# Shaping a minibinder against a bacterial GCN5-related N-acetyltransferase

The target is a bacterial GCN5-related N-acetyltransferase: MRYIRLAKTEDTESIVNLYQSLIGTPGCAWSIEYPTIAEVQNDIKNSSLYCMCDDNDNIIAAAAAGSDNELEHLFWNSLMKNPCELARVGVKQSMQNQGLGYVIVDHVIKDVKKRGFDGIRMLVSKSNPSALALYEKLKFHRCGETRMYNIDWFCYEMVL

The starting minibinder is: SNYYILIVRGRHAALRIEVPKEKLEKDLEKVLEEVSEILEENGMNAERYEEYVRKKLEEFLKQ

Backbone model:
Amino acid sequence: MRYIRLAKTEDTESIVNLYQSLIGTPGCAWSIEYPTIAEVQNDIKNSSLYCMCDDNDNIIAAAAAGSDNELEHLFWNSLMKNPCELARVGVKQSMQNQGLGYVIVDHVIKDVKKRGFDGIRMLVSKSNPSALALYEKLKFHRCGETRMYNIDWFCYEMVL
Amino acid sequence: SNYYILIVRGRHAALRIEVPKEKLEKDLEKVLEEVSEILEENGMNAERYEEYVRKKLEEFLKQ
């Protein structure tokens, strides 16, 4: 049975390998420079990294959601007092297109609401149509655009 | 090469900035200002990264 939990220090190498395995796949904007062990370690330290495990405890998906102020200077339609930022959502390539991205992000949405966040903000690359479709299916609302990190993004938000 | 590579890590991606070695050797404060301008042009809040960038530039000079 598949399950979702917060990642632990022991999961670090597995999650880095998952993220790095997605470099070069269609629509993925990641590179050898990001995400790395630095992001995974920080996410685990802050209890902000979720992972999905299979029946053998292999990590098959991950998502990061936590407090940050990086996007506060951007225009957002909804007022939020305590938003979290969703980032680094990845599903093992061989298991994509099976609804696993929906399952892990739906879990994250419910959990961050329980943890007291009143909204979610994220950036989705304009070059990643699968991610755009996923977040629209999950009822995230596209509310703007920005260019950051030399990448063109749509801005998505959800009131919790 | 003529450049150090500075990686500035945000929550959603990283930005790669090429820092000319000669310019950094001449005036760290000027390079810091120019990196800050590049960050702002890329939609990032330069103040958020100032301490990190300064530390990295100083590390480049000590190599």

Every structure and binding outcome here is computed rather than measured.

## The second strand and nearby loops

What does A13D do to the binder, whose A13 rests against target Y149 and W153? The mutant comes out behind in the prediction, with no reliable placement on the target. A charge is probably hard to accommodate beside those aromatic rings.

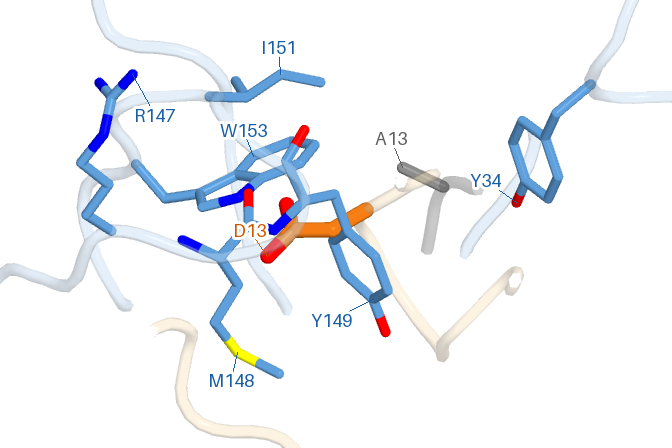
A13D overlaid on the earlier pose near target Y149 and W153, with the old side chain gray, the new orange and target residues blue. In every panel, a dashed line is a polar contact in that particular model; only those that persist from model to model count as bonds in the text.

What about A13I with M44R, which replaces another contact with target Y149? The pair is predicted to be harmful. The binder docks differently, with I13 against target H107, K110 and D111, and R44 lacking a stable partner. Either substitution could be responsible.

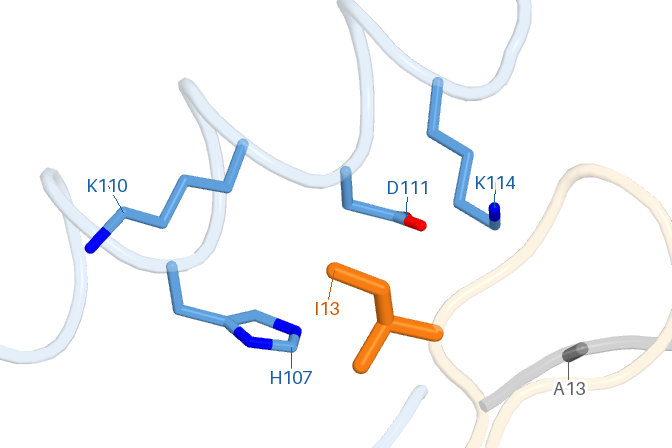
A13I near target H107, K110 and D111, with the old binder overlaid on the new pose.

How do R11Q and M44L fare together? Binder R11 forms salt bridges with target D68 and E85 but sits near positive R88, while M44 touches target Y149. This mutant comes out ahead in the prediction and becomes the baseline. Q11 retains backbone hydrogen bonds to target Y34, E70 and R88, and L44 touches target E70 and Y149. Less repulsion or better packing could explain the gain.

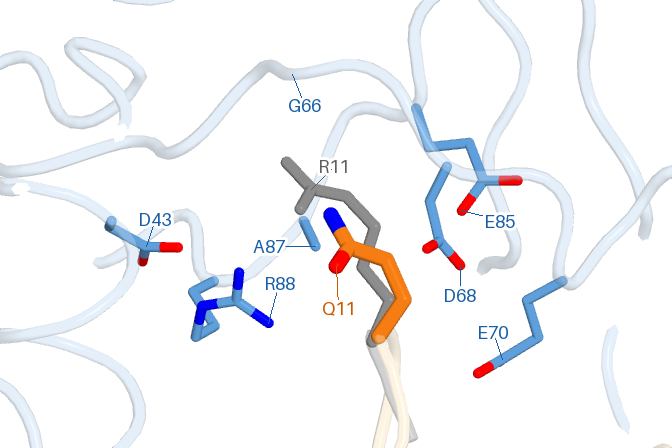
R11Q among target D68, E70, E85 and R88.

What happens with A14S and N42I? Binder A14 touches target Y34, and N42 hydrogen-bonds to the target backbone at Y149 and N150. The prediction puts this mutant behind. S14 gains a bond to target E33's backbone, but I42 keeps only a backbone bond to target Y149. Losing asparagine's polar contacts may outweigh the addition.

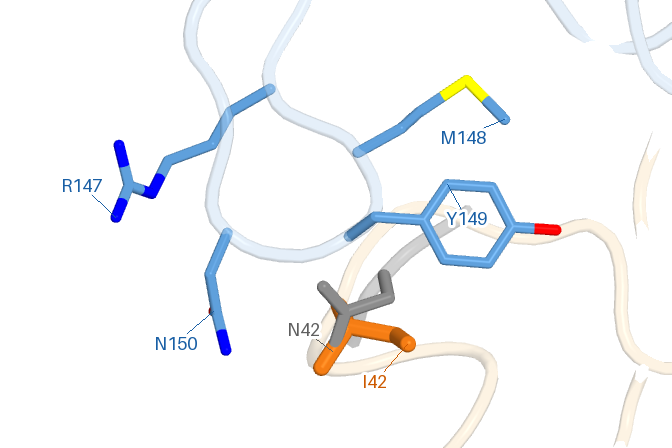
N42I beside target M148, Y149 and N150.

Does A13G, which removes a methyl group touching target Y149, matter? It is predicted to be harmless but no real gain, so the baseline stays. G13 only grazes target Y34 and Y149, and contacts gained and lost elsewhere may cancel out.

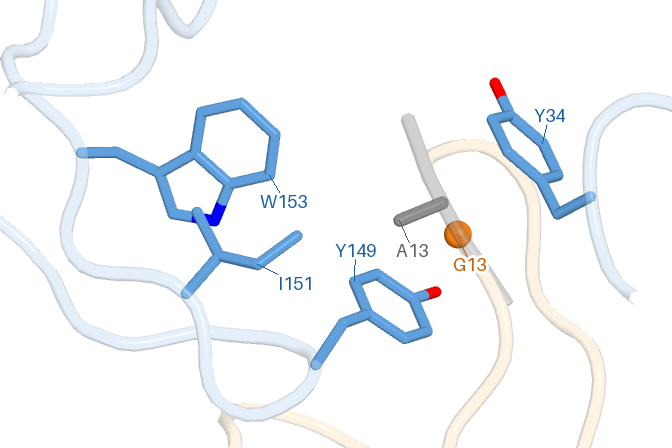
A13G near target Y34, Y149 and W153.

## The loops at binder positions 12 and 44

What does H12L do where histidine touches target L71 and L123 and hydrogen-bonds to E85? It comes out far behind in the prediction. Leucine contacts target L123, Y149 and W153 but loses L71 and the hydrogen bond, suggesting that hydrophobicity alone is insufficient here.

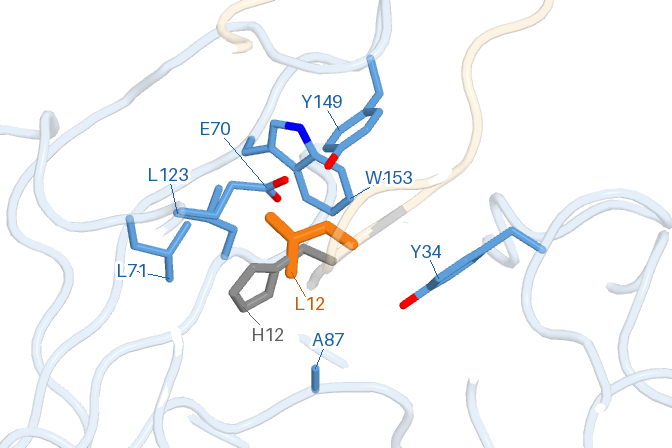
H12L among target L71, L123, Y149 and W153.

And H12I with Q11D, replacing a glutamine that lies against target D68, E70 and E85? This combination is predicted to be harmful. I12 reaches target Y149 and W153 but misses L71. D11 keeps its backbone bonds, yet brings negative charge into an acidic patch that probably repels it.

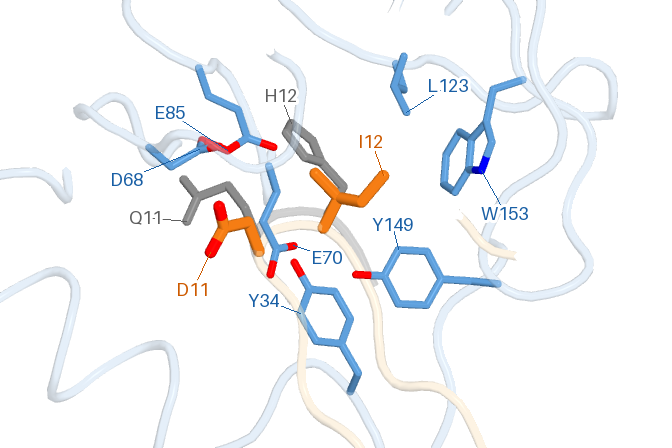
Q11D and H12I near target D68, E70, E85 and L123.

How does L44Y fare where leucine meets target E70 and Y149? The prediction places it far behind, and no convincing pose emerges. Tyrosine may be too bulky for this spot.

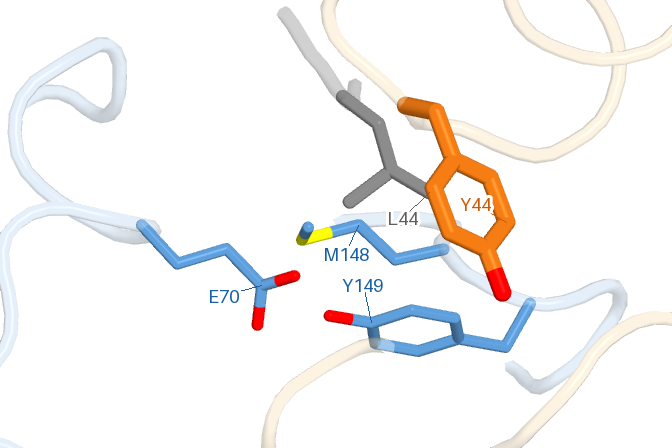
L44Y with target E70, M148 and Y149.

What follows from H12F with N42Y? The histidine hydrogen-bonds to target E85, and the asparagine to the target backbone at Y149 and N150. The pair is predicted to be helpful and joins the baseline. F12 nestles among target L71, L86, A87, M122, L123 and W153, a hydrophobic pocket that plausibly suits its ring. Y42 lies against target Y149 and N150, with a backbone bond to Y149. This mutant alone cannot divide the credit.

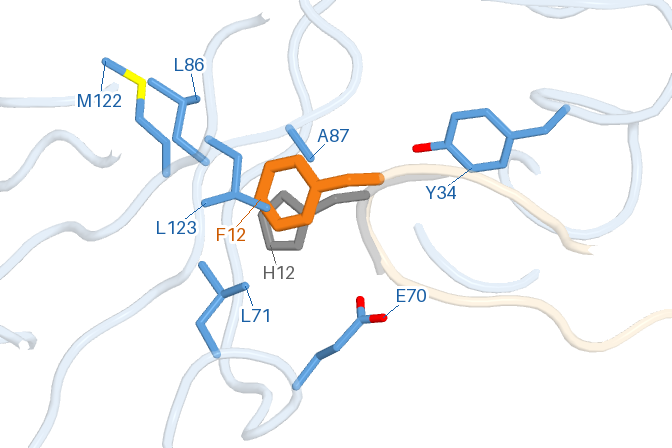
H12F among target L71, L86, A87, M122 and L123.

What about L44F, given that leucine now touches just target Y149? It is predicted to be very harmful. Phenylalanine keeps that contact, but binder L15, R16 and R48 lose interactions with target Y149, E33 and N69, respectively. As with tyrosine, a ring here may disturb the surrounding fit.

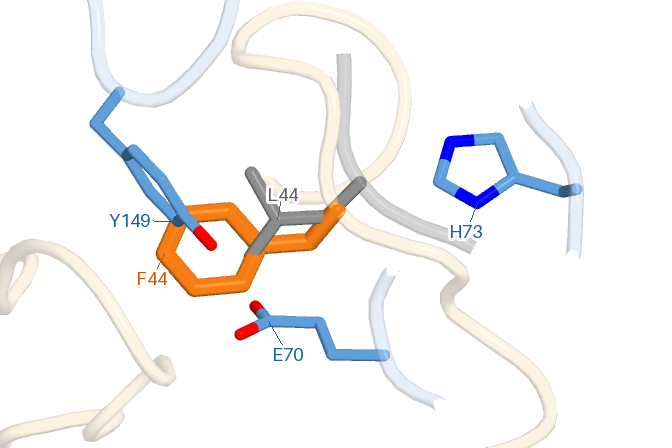
L44F near target E70, H73 and Y149.

## The hydrophobic pocket and its rim

What happens when F12R replaces the pocket's phenylalanine and R16G replaces an arginine paired with target E33? The mutant falls far behind in the prediction. The binder shifts, with R12 forming a salt bridge to target D111 and G16 a backbone bond to target I4. The pocket probably disfavors charge, though losing R16 may also contribute.

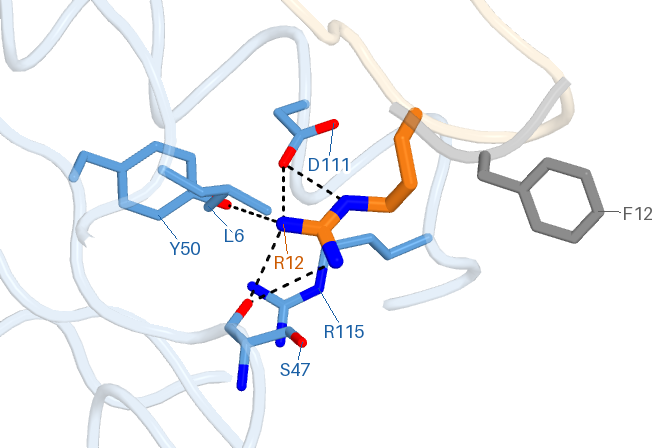
F12R near target Y50, D111 and R115, with the old binder overlaid on the new pose.

How does A13G fare on this baseline, where alanine still touches target Y149? It comes out ahead in the prediction and is kept. G13 itself makes little contact, but neighboring F12 gains a backbone hydrogen bond to target E70 and packing against Y149. Glycine may let the phenylalanine loop settle, which would explain why it made no difference alongside H12.

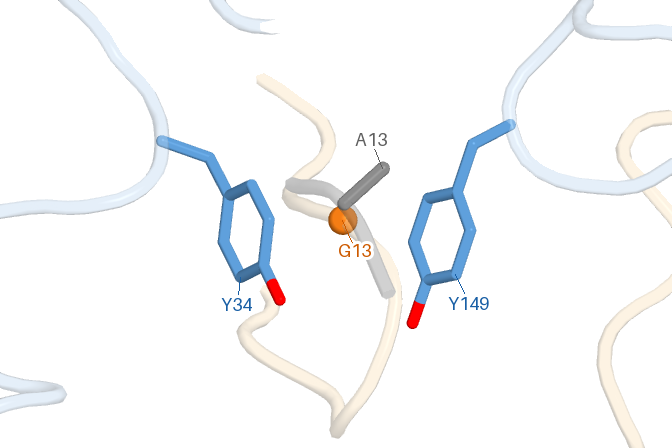
A13G beside target Y34 and Y149.

What if F12R comes with Y42N, changing both the pocket residue and the tyrosine against target Y149 and N150? The predicted harm is large. R12 forms a salt bridge with target E85 but loses much of the pocket, while N42 bonds to the target backbone again. Those polar contacts apparently cannot replace the lost packing.

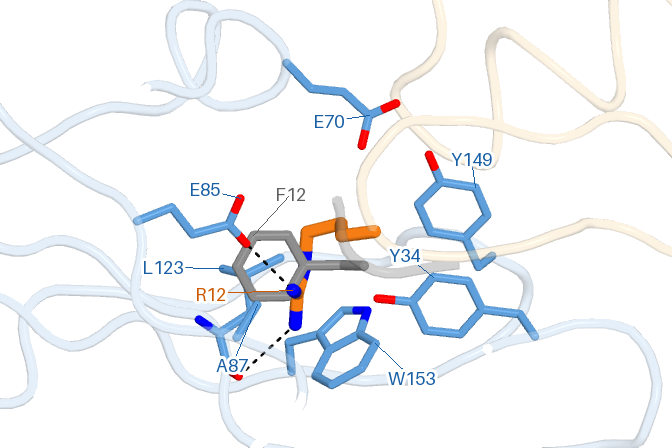
F12R among target E85, L123, Y149 and W153.

## Around target E70

How do L44Q and R48V fare together? Binder L44 touches target M148 and Y149, while R48 forms a salt bridge with target D68, hydrogen-bonds to N69 and leans on E70. The mutant lands far behind in the prediction. Neither new residue holds a lasting contact, and binder F12 and Y42 lose backbone bonds, suggesting that the loosening spreads.

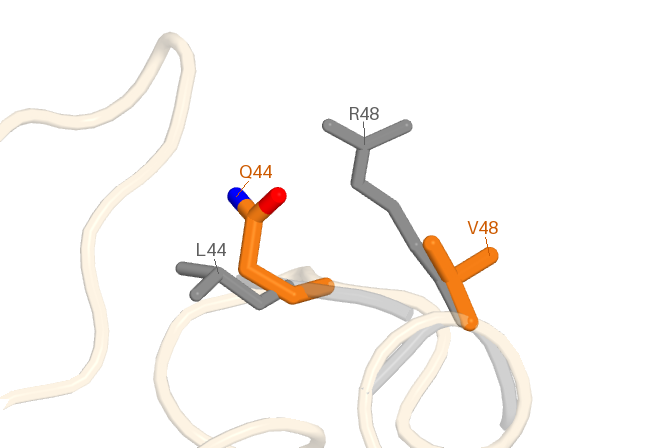
L44Q and R48V, with the old binder overlaid on the new pose and no target residue close enough to draw.

What does F12H do alone, returning histidine to the pocket phenylalanine occupies? It comes out behind in the prediction. Histidine adds a hydrogen bond to target E70 but loses L86, A87, M122 and W153. With binder Y42 unchanged, this isolates a benefit of phenylalanine, probably its fuller packing.

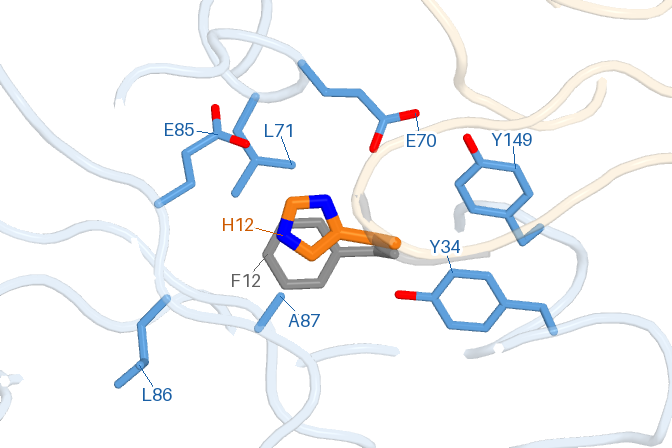
F12H near target E70, L71, L86 and A87.

What about Y49E, where tyrosine hydrogen-bonds to target E70? The substitution is predicted to be harmful. E49 finds no consistent partner, likely because a shorter, negatively charged side chain cannot donate that bond.

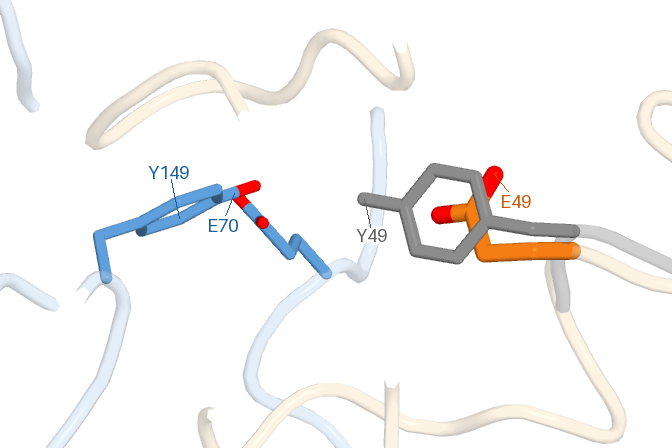
Y49E near target E70 and Y149.

## The whole interface

The best design carries R11Q, H12F, A13G, N42Y and M44L, and comes out far ahead of the start, with a confidently predicted interface: SNYYILIVRGQFGALRIEVPKEKLEKDLEKVLEEVSEILEEYGLNAERYEEYVRKKLEEFLKQ

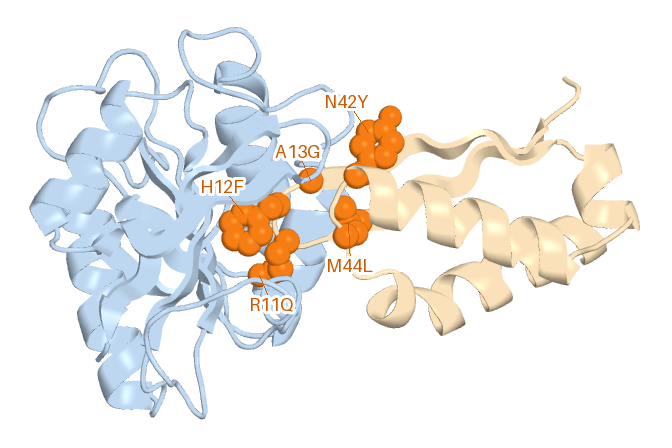
The final complex, with the target pale blue, the binder pale orange and side chains that differ from the start as orange spheres.

The predictions favor phenylalanine at binder position 12, filling the target pocket around L71, L123 and W153, with glycine beside it at 13. At position 11, neutral glutamine fits among mixed charges while its backbone bonds to target Y34, E70 and R88. Binder L44 and Y42 cover target Y149, although they, like Q11, were only introduced in pairs. Binder R48 and Y49 supply a positive charge and hydrogen-bond donors to the target's acidic D68–E70 loop.

The clearest things to avoid in these predictions are aromatic rings at binder position 44, leucine at 12, and acids at 13 or 49. Arginine at 12, aspartate at 11, isoleucine at 13 and polar residues at 44 also look unfavorable, though each appears only alongside another substitution.